Biochemist: The target is a carboxymuconolactone decarboxylase family protein from Balneatrix alpica, and the binder is a 92-residue minibinder.

Target: MSRFPYQQLFNSLLTPLVQLEQQLQQCSQAHPQLSFSLLELIRYRVSSLNGCAFCIDMHSKEARHHGESEQRLYGTQVWRDTPYYSALECAALEWAEALTLTEGRVDDETYQRVAAHFPGESLVHLSLAITAINSWNRLERAFKSPVGGYQVGSLG

Starting binder: GADSPEDRARFEKVLRLLEELFALIEAGDPARRKVAVEVLREARALSPENRIKVINRAVDLAYEYEMPYVAMELFYRITFGNEEDDEKILRQ

Structure prediction before any mutation:
Amino acid sequence: MSRFPYQQLFNSLLTPLVQLEQQLQQCSQAHPQLSFSLLELIRYRVSSLNGCAFCIDMHSKEARHHGESEQRLYGTQVWRDTPYYSALECAALEWAEALTLTEGRVDDETYQRVAAHFPGESLVHLSLAITAINSWNRLERAFKSPVGGYQVGSLG
Amino acid sequence: GADSPEDRARFEKVLRLLEELFALIEAGDPARRKVAVEVLREARALSPENRIKVINRAVDLAYEYEMPYVAMELFYRITFGNEEDDEKILRQ
């Protein structure tokens, strides 16, 4: 039995999350290192960390249709021990873990490693993108949208 | 801005195209592909305020048509997509 279809509240309670995504996308032109590929990889990884079935399904399908490899998606669970990611991507994956997993602290060394790749405003942008996907993940876990039917290209 | 006559006209056009799009998707009509590309292009060109209203209307229509996955794809495409990818994706 499905839970309340919370997406019906896009025009009310969810509007701030929609606005956040729109604002981040509008600002992304200023930070070429925050590419679609990077952010979708992060959305997939954060979704897997949080166990959001709908978000894992949706973001893996979107990543794949935009050229992401299966191996890079599978590898996100063990990114420290695989050769699939650039130093920039590793920094973003580390930051995604630091802001998503609640054990431990975000210490100065972690901050300094990540900030070297994402200085100033770009780190705030990355952090908000991570915060945004965490919020969607938690809503989906709570309300359990049906999984498996999402199709890239269903509009056409 | 959202107050300009040009943005208001575009907004009204996109709302009409959205209603047409959902009817075409339900009918399985191949005309939906051209309408979908136009909706996405015009929605991205709107002011931020009106683009959010379009997203909200799309979600409302999707639930009215019992097509929640279409709602999520519309939100995703308007927010993160671009026209080159749309034409590629929607021709499948």

Where do they meet?

Structural biologist: Mainly the binder's third and fourth helices lie against target helices bearing V18, E21, F36, F54 and E62, and loops including F10 and P146 to G156. All structures and binding effects here are computed, not measured.

Biochemist: Binder Y69 packs against target F54, P146, G149 and Y150, hydrogen-bonding to the P146 and G149 backbones. Does Y69E reduce binding?

Structural biologist: Yes, it is predicted to. Glutamate only grazes G149 and Y150, probably lacking the reach and nonpolar surface of the ring.

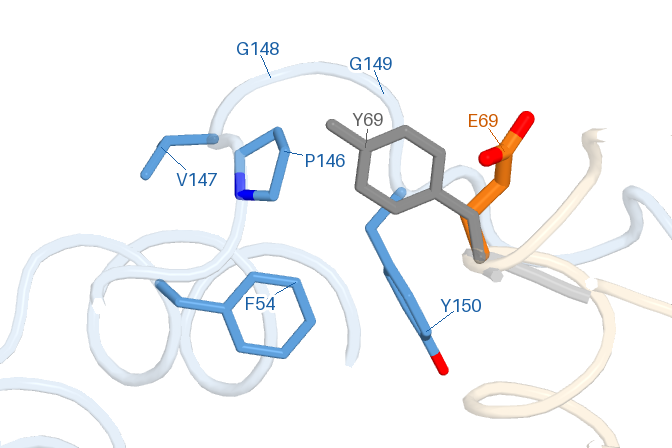
Y69E near target F54 and P146 to Y150, with the old side chain gray, the new one orange and target residues blue. Throughout, dashed lines are the polar contacts of just the one model drawn; only those that persist from model to model count as bonds in the text.

Biochemist: Binder Y76 touches target F36, M58 and E62 and hydrogen-bonds to E40. How does Y76M affect affinity?

Structural biologist: Predicted affinity decreases. Methionine keeps M58 and E62 but loses F36 and E40, suggesting that this pocket suits a ring with a polar tip.

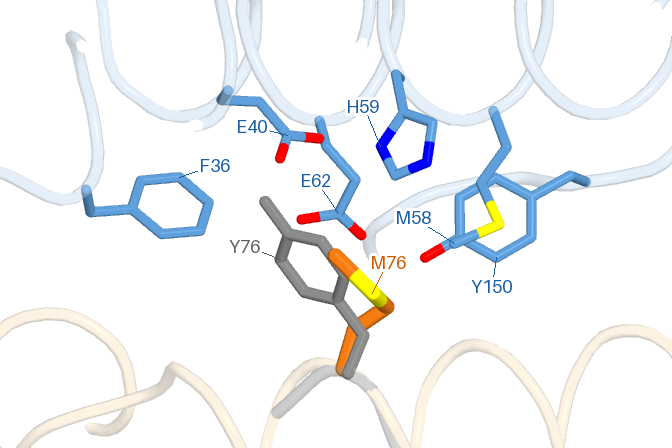
Y76M among target F36, E40, M58 and E62.

Biochemist: Say we put Y76K into that same pocket. Gain, loss or no real change?

Structural biologist: A large predicted loss, with no reliable bound arrangement to inspect. Nearby acidic residues apparently cannot make up for replacing the ring with a flexible, charged chain.

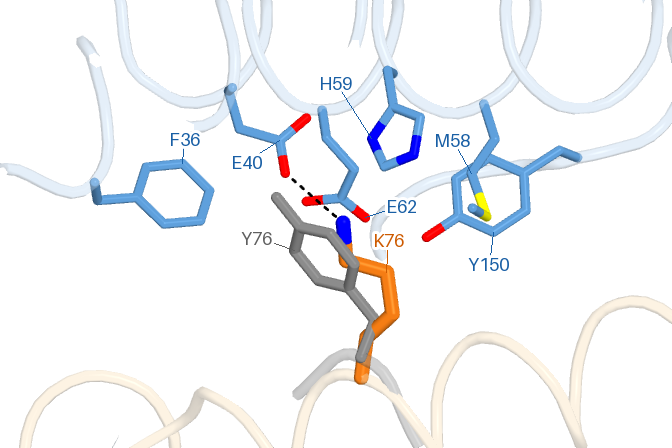
Y76K with target F36, E40, M58 and E62.

Biochemist: Binder F80 rests against target E21, F36 and R43. Should F80Y bind worse than the parent sequence?

Structural biologist: No, it is expected to bind better, and it becomes the parent sequence. Tyrosine hydrogen-bonds to E21 and R43 and adds Q25, while binder Y76 gains a bond to R43. It probably fits this partly polar patch better, though the bonds need not be the cause.

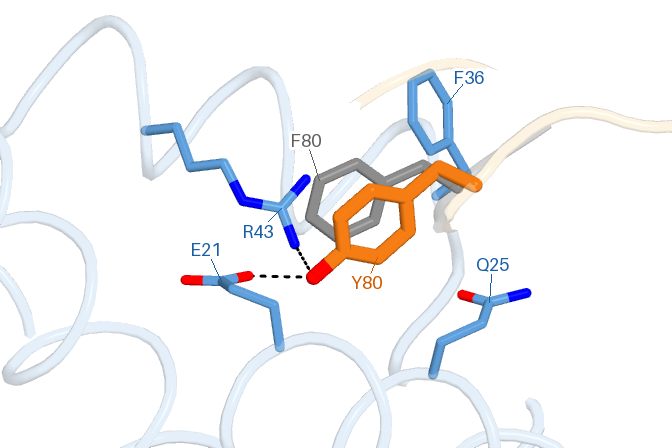
F80Y beside target E21, Q25, F36 and R43.

Biochemist: Binder R33 just brushes target G156. Is binding lost with R33K?

Structural biologist: No, the prediction preserves it. Lysine lies against G156, and either long, positive side chain seems adequate at this edge. The parent sequence keeps arginine.

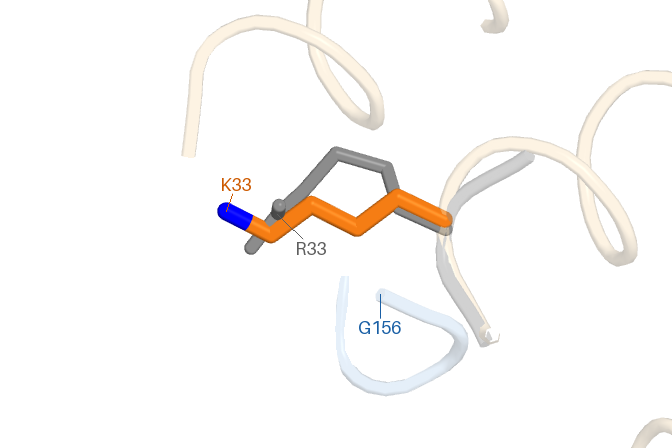
R33K next to target G156.

Biochemist: Binder I89 contacts target H65 and V152. Does I89K make a better binder?

Structural biologist: No, a worse one in the model, although lysine keeps both contacts and adds a salt bridge to target E62. Stripping water from the charge may cost more than the pairing returns.

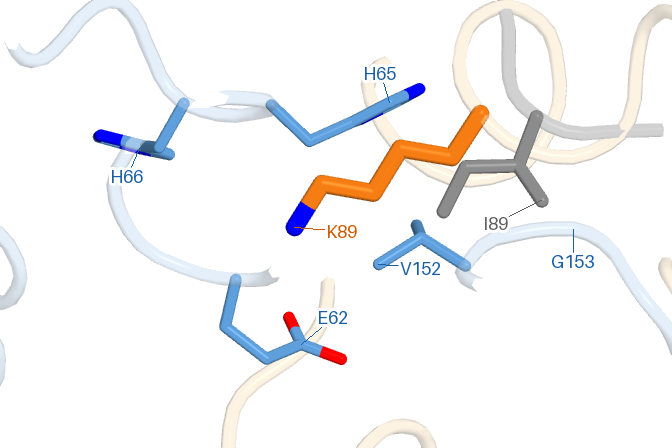
I89K near target E62, H65 and V152.

Biochemist: Binder Y80 bonds to target E21 and R43 and touches Q25 and F36. Does Y80M reduce binding?

Structural biologist: No, computed binding holds, though tyrosine stays. Methionine packs against E21 and R43 without those hydrogen bonds, so reaching across the patch may matter more than bonding to it.

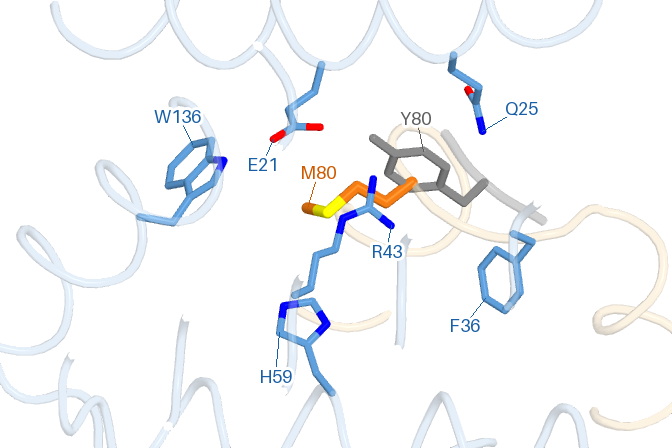
Y80M with target E21, Q25, F36 and R43.

Biochemist: Back to binder Y69, between target F54 and the P146 to Y150 loop. What does Y69K do to affinity?

Structural biologist: Predicted affinity falls sharply. Lysine retains only G149, with a backbone hydrogen bond. As with glutamate, a charged chain seems a poor substitute for aromatic packing.

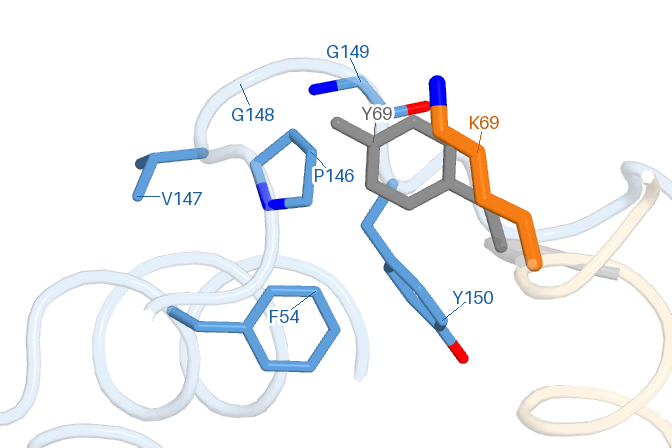
Y69K beside target F54, P146, G149 and Y150.

Biochemist: Binder R51 hydrogen-bonds to target Q22. With R51K, is it gain, loss or no real change?

Structural biologist: No real change is predicted, and arginine stays. Lysine touches Q22 without the bond, which suggests that bond contributes little.

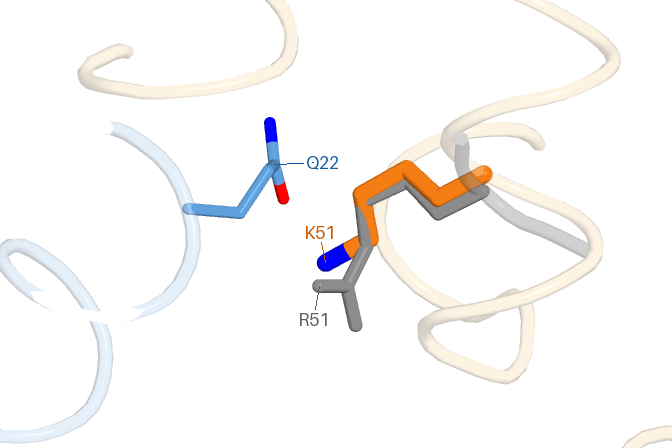
R51K next to target Q22.

Biochemist: Binder N56 sits against target F10 and N11. Should N56D bind worse than the parent sequence?

Structural biologist: Yes, worse by prediction. Aspartate keeps N11 but loses F10. Though similar in size, it brings a charge with no positive partner, which may be the penalty.

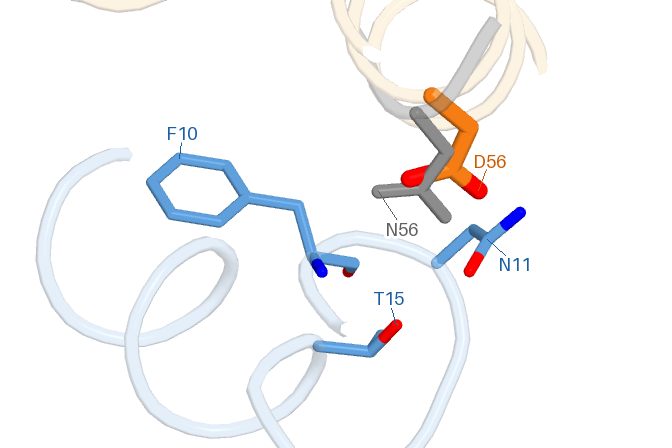
N56D near target F10, N11 and T15.

Biochemist: Binder E73 touches target Y150, V152 and G153, hydrogen-bonding to the G153 backbone and to S154. Is binding lost with E73L?

Structural biologist: No, the model shows a gain, and this mutation joins the parent sequence. Leucine packs against Y150 and gives up those bonds. Glutamate lay near target E62 in the starting design, so removing a partly buried, repelling charge may outweigh them.

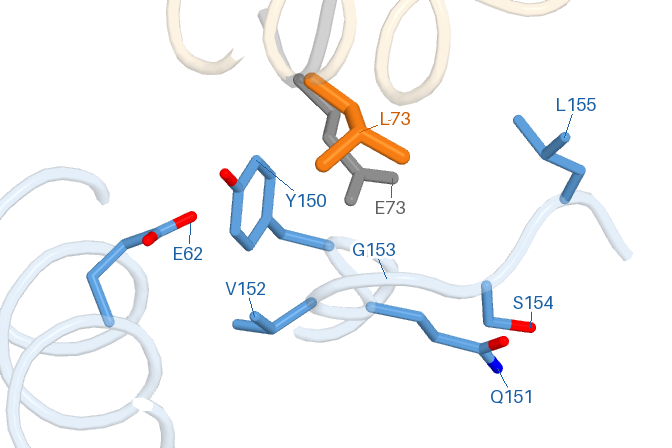
E73L with target E62 and Y150 to L155.

Biochemist: Binder T79 contacts target E21 and Q22, with a hydrogen bond to Q22. Does T79I make a better binder?

Structural biologist: Yes, computationally it does, and it is carried forward too. Isoleucine keeps both neighbors without the bond, while the backbone of binder P48 now bonds to Q22. The added nonpolar surface may cover the carbon portions of these polar side chains better.

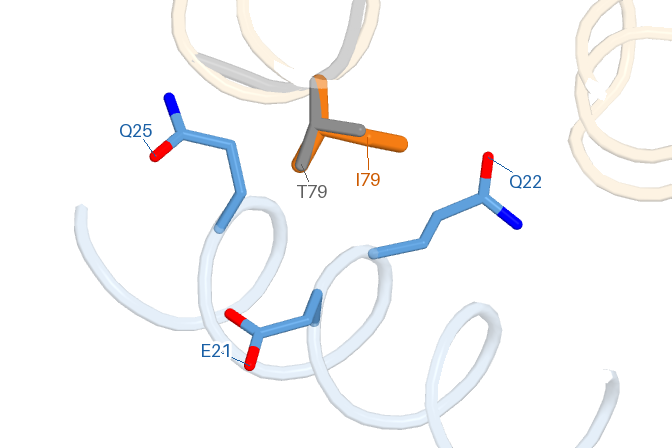
T79I beside target E21, Q22 and Q25.

Biochemist: Binder Y80 still bonds to target E21 and R43 and meets Q25 and F36. Does Y80I reduce binding?

Structural biologist: Yes, the predicted drop is large. Isoleucine touches only E21. Short and branched near the backbone, it probably cannot span the patch, whereas phenylalanine, tyrosine and methionine all reach R43.

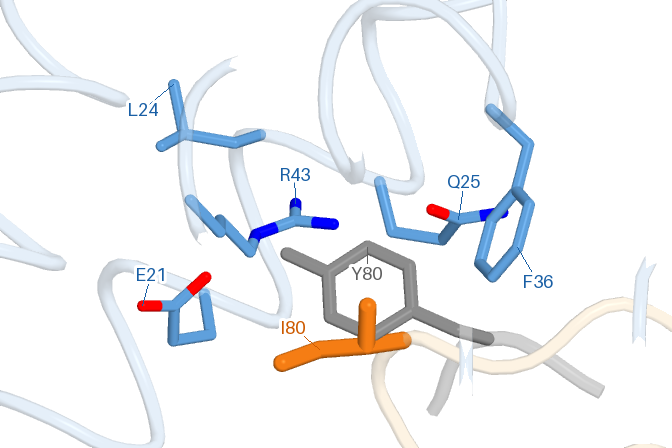
Y80I among target E21, Q25, F36 and R43.

Biochemist: Binder K88 lies against target H65 and hydrogen-bonds to its backbone. How does K88I affect affinity?

Structural biologist: There is no discernible effect on computed affinity, so lysine stays. Isoleucine still touches H65, and the bond appears dispensable.

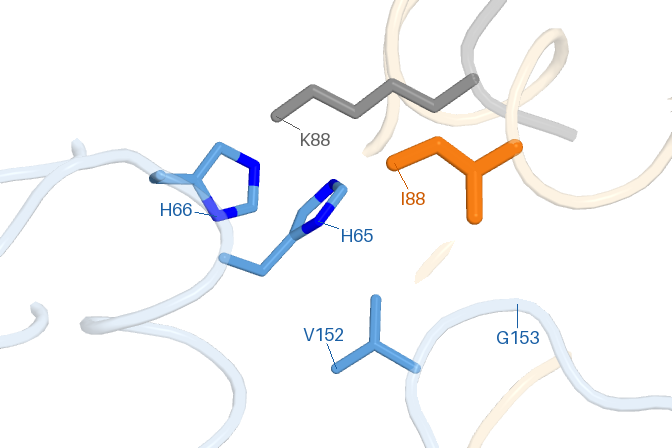
K88I near target H65 and H66.

Biochemist: Binder V59 packs against target F10. Say this step is V59Q: gain, loss or no real change?

Structural biologist: A predicted loss. Glutamine still meets F10, but binder Y76 loses its bond to target R43. A polar amide probably suits the F10 ring less well than compact, nonpolar valine.

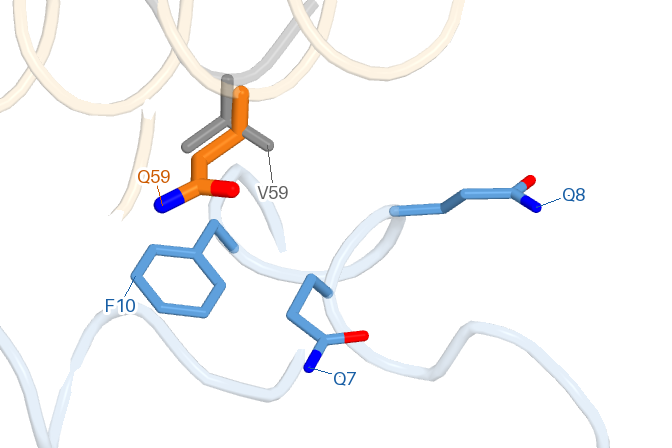
V59Q with target Q7, Q8 and F10.

Biochemist: Binder Y69 still packs against target F54, G149, Y150 and P146, bonding to the P146 backbone. Should Y69L bind worse than the parent sequence?

Structural biologist: Yes, it is expected to. Leucine keeps F54, G149 and Y150 but misses P146. Nonpolar character alone seems insufficient, and every replacement tried here loses both the ring and the reach to P146.

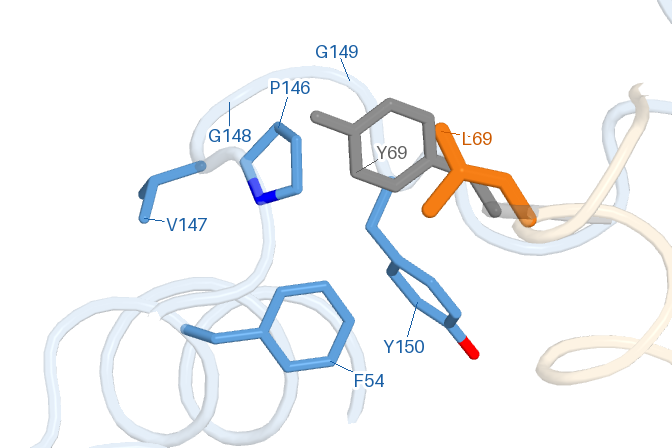
Y69L beside target F54, P146, G149 and Y150.

Biochemist: Binder D85 touches and hydrogen-bonds to target H66. Is binding lost with D85K?

Structural biologist: Yes, modelled binding declines. Lysine keeps both interactions, so its own contacts do not explain why. Elsewhere, binder L73 and L74 lose target L155, and the reversed charge may also matter.

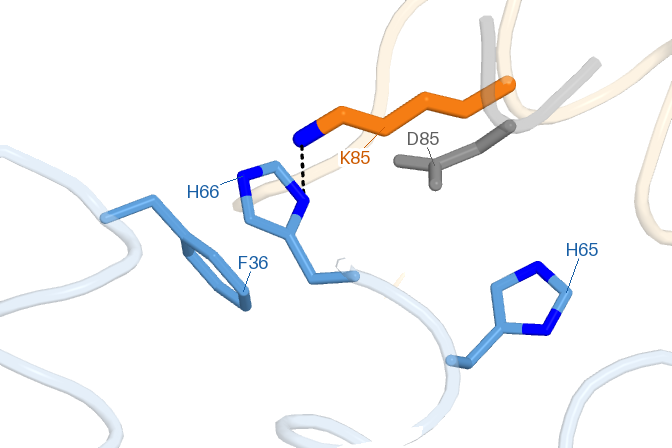
D85K near target F36, H65 and H66.

Biochemist: Which design is best overall?

Structural biologist: The one carrying F80Y, E73L and T79I. It is predicted to bind far better than the start, with a confidently modelled interface.

Final binder: GADSPEDRARFEKVLRLLEELFALIEAGDPARRKVAVEVLREARALSPENRIKVINRAVDLAYEYEMPYVAMLLFYRIIYGNEEDDEKILRQ

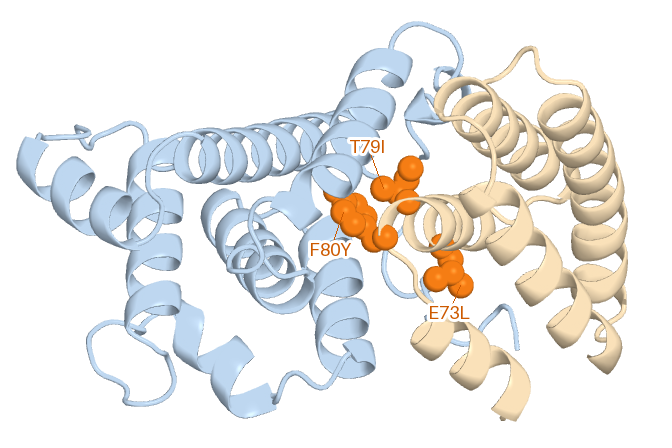
The final complex, with the target pale blue, the binder pale orange and the side chains that differ from the start as orange spheres.

Biochemist: So what does this target want from a binder?

Structural biologist: The predictions favor a fourth helix anchored by two tyrosines: binder Y69 reaching target F54 and the P146 backbone, and binder Y76 spanning target F36, E40 and M58. Binder position 80 needs length to reach target R43, with tyrosine or methionine serving and isoleucine falling short. Nonpolar side chains are favored at binder 73 against target Y150, at 79 against target E21 and Q22, and at 59 against target F10. Binder 33, 51 and 88 tolerate the substitutions tried.

The predictions argue against charges at binder 69, 73 and 76, aspartate at 56, and lysine at 85 or 89. Close packing generally seems a better guide here than polar bonds, since a design can give up hydrogen bonds and improve, or add a salt bridge and fare worse.